Engineer: The target is urease accessory protein UreE from Selenomonadaceae.

Target sequence: MILTHVCGTLSDAAYAGKAVDPLQLDYADAQKHLLRRTTRGGRDIALRLSPEAQLRGLHDGDVLLEDGDTVVAVEILPVLSLLARPEGNAAIARFCYEVGNRHAPLYEVEGPASGCLYFAVLYDAAMEDLFHKLQVPYEKKEIKLEERCRLKLLSGTHHHASSHRNGGAASAEGEGNHA

Starting minibinder sequence: GFKERLEESYDKYDADPEDTAEFIAVLEAIAEALFRIDDTGKESDEAKEAIEDAKDTINEIENGINNPGSMSAEEFEELIEKLNSYLEQISALQ

Here is the predicted structure of the unmutated complex.
Amino acid sequence: MILTHVCGTLSDAAYAGKAVDPLQLDYADAQKHLLRRTTRGGRDIALRLSPEAQLRGLHDGDVLLEDGDTVVAVEILPVLSLLARPEGNAAIARFCYEVGNRHAPLYEVEGPASGCLYFAVLYDAAMEDLFHKLQVPYEKKEIKLEERCRLKLLSGTHHHASSHRNGGAASAEGEGNHA
Amino acid sequence: GFKERLEESYDKYDADPEDTAEFIAVLEAIAEALFRIDDTGKESDEAKEAIEDAKDTINEIENGINNPGSMSAEEFEELIEKLNSYLEQISALQ
């Protein structure tokens, strides 16, 4: 069975009292729109997300299928991440700029201290070196990185070279800029 | 075939990144074809591997479309070339 869209969420009253069969997705699988996996309850699920569902992304608790008294729902698994708490407006601005310039997905997440902004990125040794250079307080931990927490680029912005390729003459073409 | 449609739809997307419809539609058609081949259960191990690689390539392209600015034109072009290569491998194995 090929599933193309999200039917609702586990918080919806329509699903109250139903048993949950989780489709467990690690970070890499949660980024996919075309995949085949077995649920924890043994159901063979094939996903081919519609364009609308791809733009929305899959979130923890999304209901994909209702099968009698059971629903199949997405369970986003935690992944080793760097959890950062840059302190002060200038540090936050510099942190977001440097991470964004490296094209790393950046998540705004809940953290233990009330009133603080927390950010997470997927663990990467080069990113950890960046955090050291920036002197940002951080810790390594398993975090559920959900698409709805990701800071998104504005729609319609490209990092394309601005020139079209031309088979007749060599053109200087700008690549997307990277600091 | 898929190669020409994929390249033409990408050129349109590259020229107007807010217009994703044709590019996405071609990727959906390829994905549907891959699912149909995979569902037969008759493919060799080599074909199954190429099918999985093609699916992974489509996922990467779609993530680039859905996250504007995350992928350069050069990266898109490399992924399209990879996808075409995998589709050729799959066709040759049938």

Analyst: All structures, and each change's effect on binding, are computed rather than measured.

Engineer: The first step is Asn63Gln. The binder's Asn63 hydrogen-bonds to target His33. What happens?

Analyst: Predicted affinity decreases sharply, and no reliable pose emerges. The extra methylene may push the amide out of position. The starting design remains the template on which changes are made.

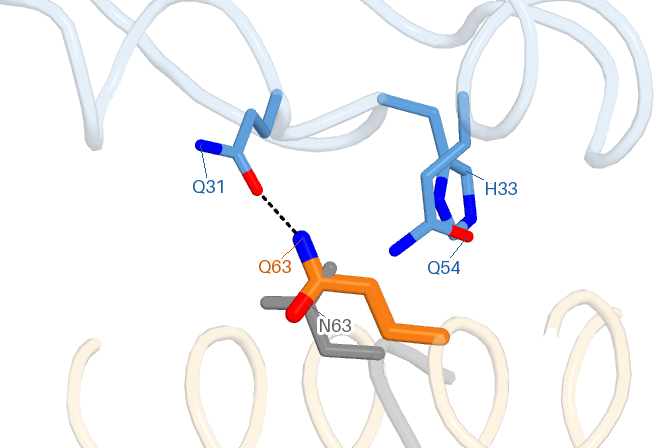
Asn63Gln, with the old side chain gray, the new one orange, and target Gln31, His33 and Gln54 blue. Dashes in these pictures mark polar contacts in a single prediction; some don't hold up in repeat predictions, and the text doesn't count them.

Engineer: What about Ala31Lys, where the alanine in helix 2 rests against target Leu34 and Arg48?

Analyst: It is far inferior by the score, with no dependable placement. A long, positive side chain probably crowds this spot and repels Arg48.

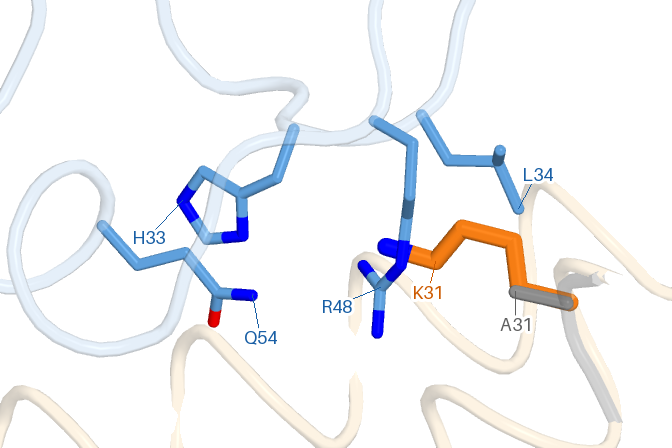
Ala31Lys laid onto the template's pose, with target His33, Leu34, Arg48 and Gln54.

Engineer: Asn59 in helix 3 touches target Lys32 and Leu34 and hydrogen-bonds to the backbone of His33 and Leu34. How does Asn59Asp fare?

Analyst: It is predicted to weaken binding, and the pose is uncertain. Aspartate lacks the amide's hydrogen-bond donor, which the target backbone may need.

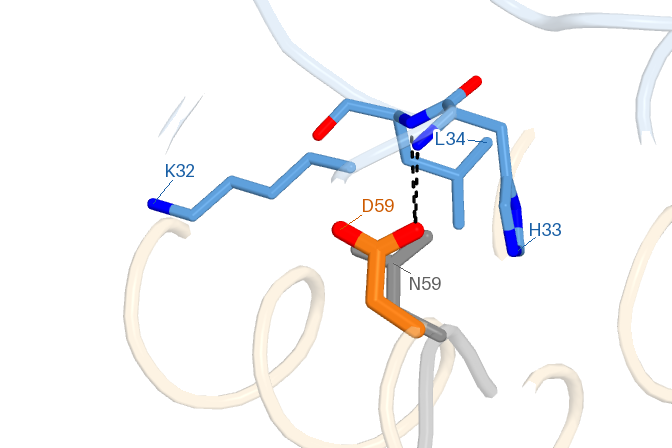
Asn59Asp beside target Lys32, His33 and Leu34.

Engineer: Take Glu28Gln with Glu62Phe. Binder Glu28 grazes target Arg48 and Pro51, while Glu62 hydrogen-bonds to target His33 and forms a salt bridge with Arg48.

Analyst: Predicted affinity decreases greatly, leaving no trustworthy pose. Losing both negative charges near Arg48 is a plausible cause, though their effects cannot be separated here.

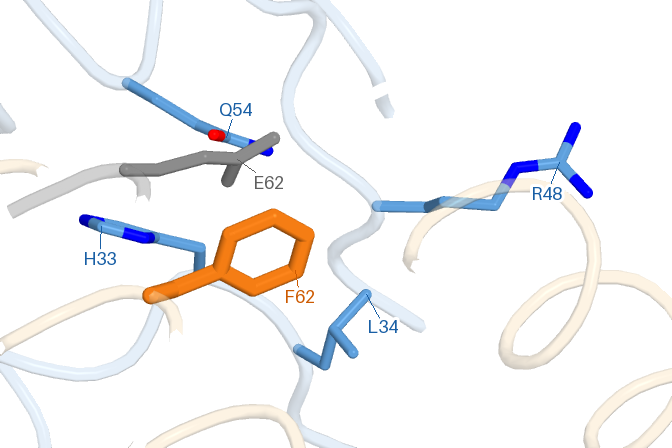
Glu62Phe among target His33, Leu34, Arg48 and Gln54.

Engineer: And Glu28Met alone, replacing that same lightly touching glutamate?

Analyst: By the score it is far inferior. The binder has no clear placement, which suggests that a negative charge near target Arg48 matters even without close contact.

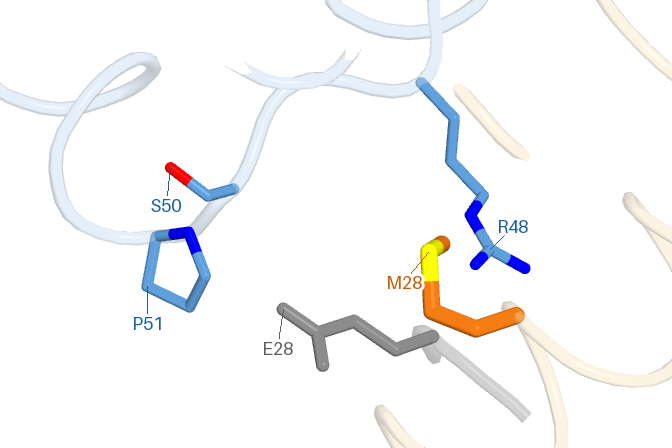
Glu28Met near target Arg48, Ser50 and Pro51.

Engineer: Phe35 in helix 2 nestles among target Ile2, Leu34, Ala46 and Leu47. What does Phe35Tyr do?

Analyst: It is predicted to weaken binding severely, with no convincing pose. This nonpolar patch probably offers the added hydroxyl no partner to make up for lost water.

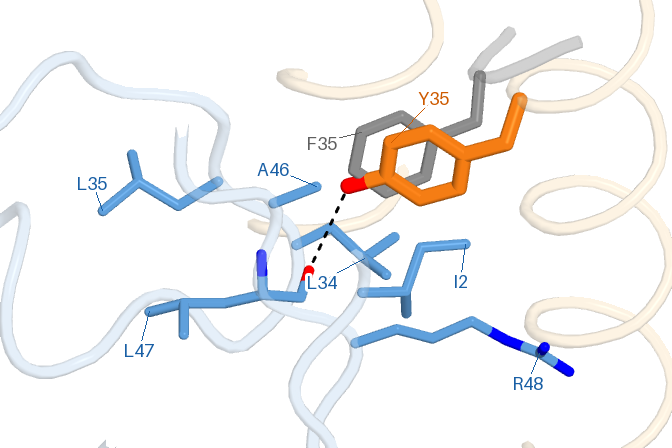
Phe35Tyr with target residues including Ile2, Leu34, Ala46 and Leu47.

Engineer: How about Glu32Met? This helix 2 glutamate has no consistent contact with the target.

Analyst: Predicted affinity increases greatly, and Met32 enters the template. It lies against target Ile2 and Arg48, probably extending the nonpolar interface. The pose shifts too: binder Glu28 gains a salt bridge with Arg48, and binder Glu62 settles against target His33.

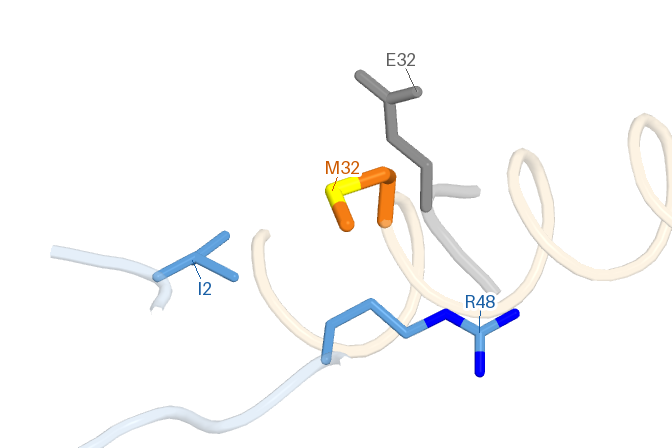
Glu32Met beside target Ile2 and Arg48.

Engineer: Next is Ile24Trp with Glu28Leu. Binder Ile24 just brushes target Pro51, and Glu28 now has that salt bridge.

Analyst: The pair is far inferior by the score and cannot be placed reliably. Leucine cannot keep the bridge, and tryptophan may be too bulky; either could contribute.

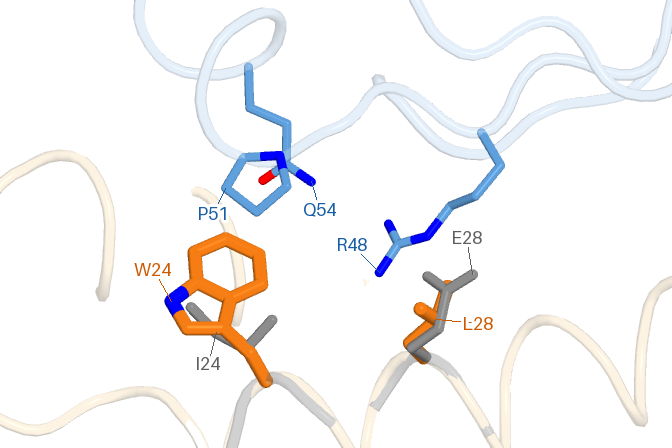
Ile24Trp and Glu28Leu laid onto the template's pose, with target Arg48, Pro51 and Gln54.

Engineer: What if Glu28Arg reverses the charge paired with target Arg48?

Analyst: Predicted affinity decreases steeply. No pose is dependable, but an attraction has presumably become a repulsion between arginines.

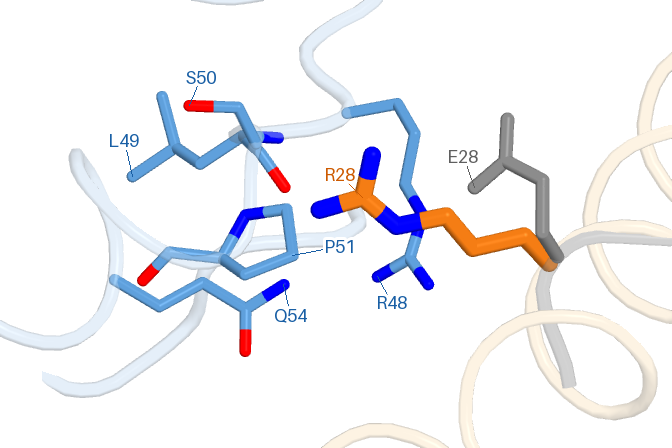
Glu28Arg overlaid on the template's pose near target Arg48, Pro51 and Gln54.

Engineer: And Glu28Ile, putting a branched hydrocarbon in place of the bridging glutamate?

Analyst: It is predicted to weaken binding greatly, again without a clear pose. Nonpolar bulk seems a poor substitute for charge pairing with target Arg48.

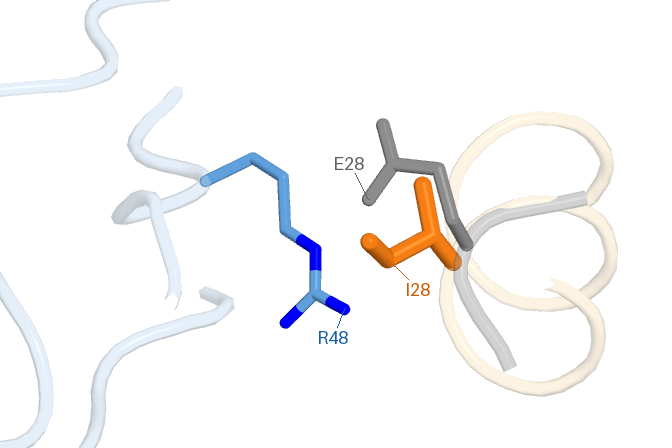
Glu28Ile overlaid on the template's pose beside target Arg48.

Engineer: Pro17 sits in a binder loop without lasting target contact. What comes of Pro17Asn?

Analyst: Predicted affinity is about the same, so the template keeps proline. The pose shifts, but asparagine finds no steady partner either.

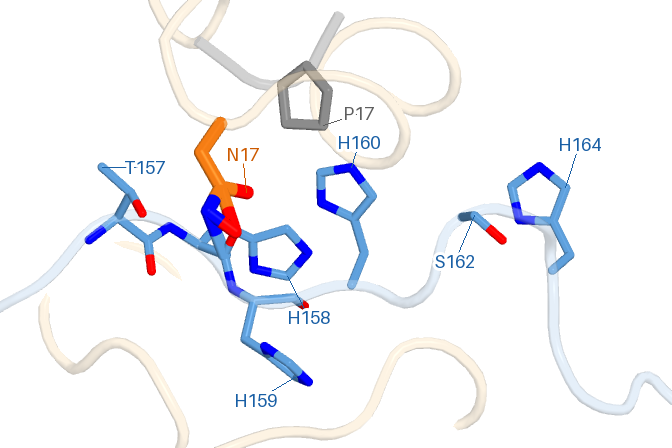
Pro17Asn with target residues including Thr157, His158, His159 and His160.

Engineer: Consider Ile24Arg with Glu28Asp, changing the residue that brushes target Pro51 and the one bridging to target Arg48.

Analyst: This step is superior by the score, and both changes join the template. In a shifted pose, Arg24 rests on Pro51 and Asp28 keeps the salt bridge, although binder Glu62 no longer packs against target His33. Arginine's reach or aspartate's shorter link may help, but neither change is tested alone.

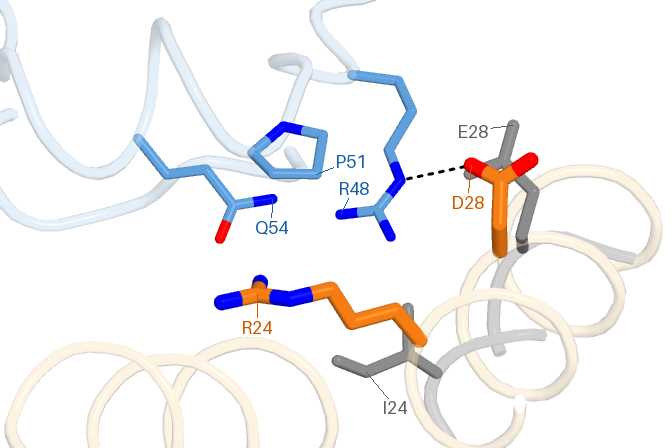
Ile24Arg and Glu28Asp with target Arg48, Pro51 and Gln54.

Engineer: What about Glu75Ser in helix 4, where the glutamate makes no regular target contact?

Analyst: The score is essentially level, and the change is not kept. Despite a shift in pose, serine also stays out of the interface.

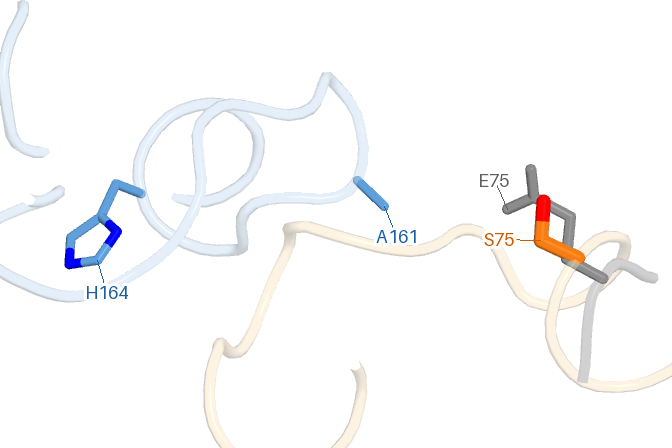
Glu75Ser with target Ala161 and His164.

Engineer: Leu27 in helix 2 only skims target Arg48. How does Leu27Gln compare?

Analyst: Predicted binding is roughly unchanged, so leucine stays. Glutamine skims Arg48 too. The pose moves and binder Glu62 loses its hydrogen bond to target His33, at no apparent cost.

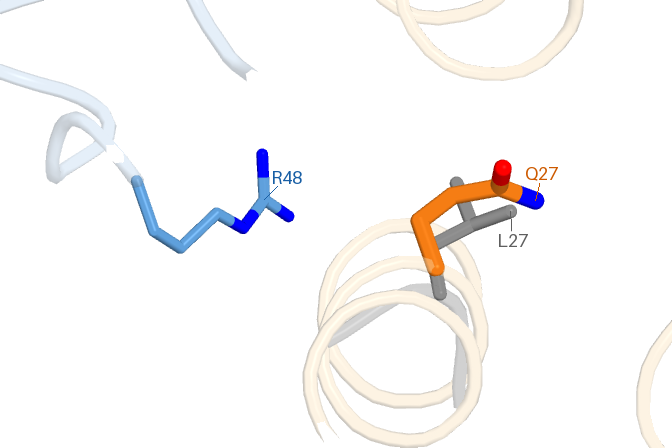
Leu27Gln beside target Arg48.

Engineer: Now Gly69Ser with Lys82Tyr. The binder's loop glycine lightly touches target Thr157 and His159, and the helix 4 lysine has no stable contact.

Analyst: Predicted affinity holds about steady, and neither change is retained. The pose shifts, but neither new residue engages the target consistently, which probably explains the indifference.

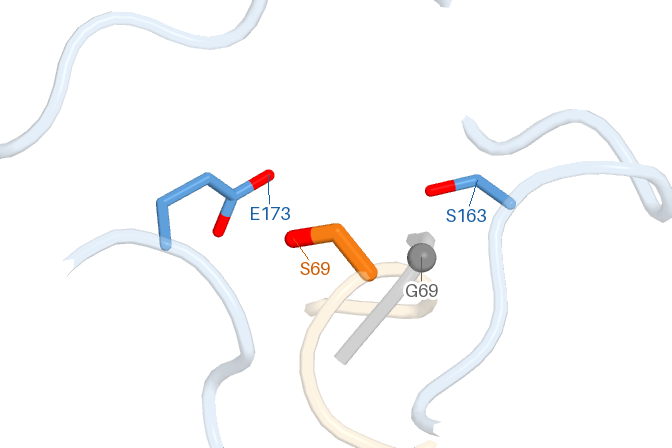
Gly69Ser, with the old binder laid onto the new pose, and target Ser163 and Glu173.

Engineer: And Glu81Asp, at another helix 4 position lacking a steady target partner?

Analyst: It is comparable by the score, so the template stands. Aspartate finds no partner either. In the shifted pose, binder Asn59 gains a hydrogen bond to target His33 and binder Glu62 leans on that histidine, yet these contacts bring no clear predicted benefit.

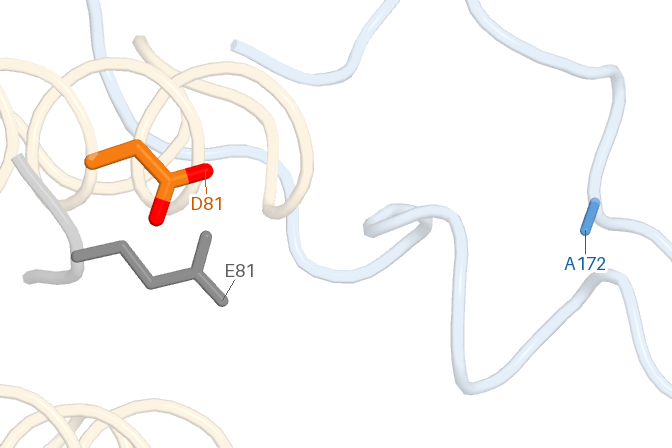
Glu81Asp with target Ala172.

Engineer: Asp38 in helix 2 scarcely reaches target Arg36. What does Asp38Glu do?

Analyst: It is predicted to strengthen binding and joins the template. Glu38 lies against Arg36 and forms a salt bridge, probably thanks to its extra methylene. As the pose shifts, binder Phe35 gains packing and a backbone hydrogen bond with Arg36, while binder Ala31 loses its packing against target Arg48.

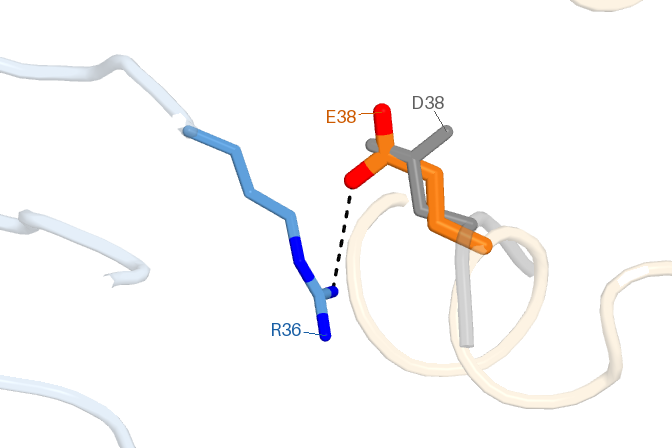
Asp38Glu beside target Arg36, with the old binder laid onto the new pose.

Engineer: Which design ranks best overall?

Analyst: The one carrying Ile24Arg, Glu28Asp, Glu32Met and Asp38Glu. It is far superior to the start by the score, and its interface is predicted with confidence.

Its sequence: GFKERLEESYDKYDADPEDTAEFRAVLDAIAMALFRIEDTGKESDEAKEAIEDAKDTINEIENGINNPGSMSAEEFEELIEKLNSYLEQISALQ

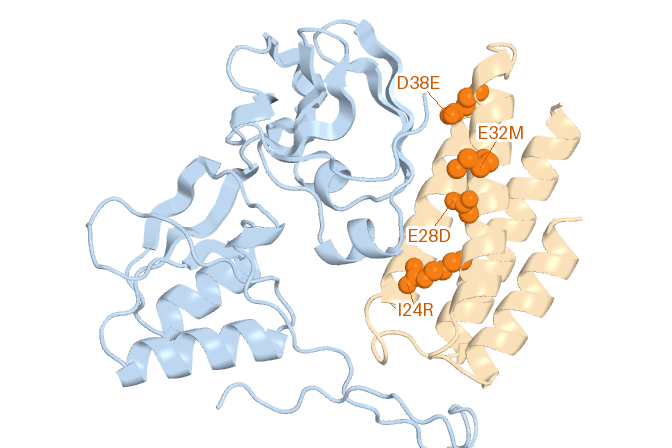
The whole final complex, with the target pale blue, the binder pale orange, and side chains that differ from the start as orange spheres.

Engineer: So what does this target want from a binder?

Analyst: The predictions favor a nonpolar center on binder helices 2 and 3. Small Ala31, flexible Met32, aromatic Phe35 and aliphatic Ile58 cover the patch around target Ile2, Leu34 and Ala46.

Around it, they favor acidic side chains of suitable reach. Binder Asp28 and Glu62 pair with target Arg48, binder Glu38 and Asp39 with target Arg36, and binder Asp56 with target Lys32. The binder's Asn59, Asn63 and Asn66 supply hydrogen bonds to the target's backbone, His33 and Gln54, respectively. Binder Arg24 rests on target Pro51, though it is supported only together with Asp28.

They disfavor losing the acid at binder position 28, placing lysine at 31, adding a hydroxyl at 35, charging the side chain at 59 with aspartate, or lengthening the amide at 63. The changes sampled in the binder's loops and helix 4 make little predicted difference.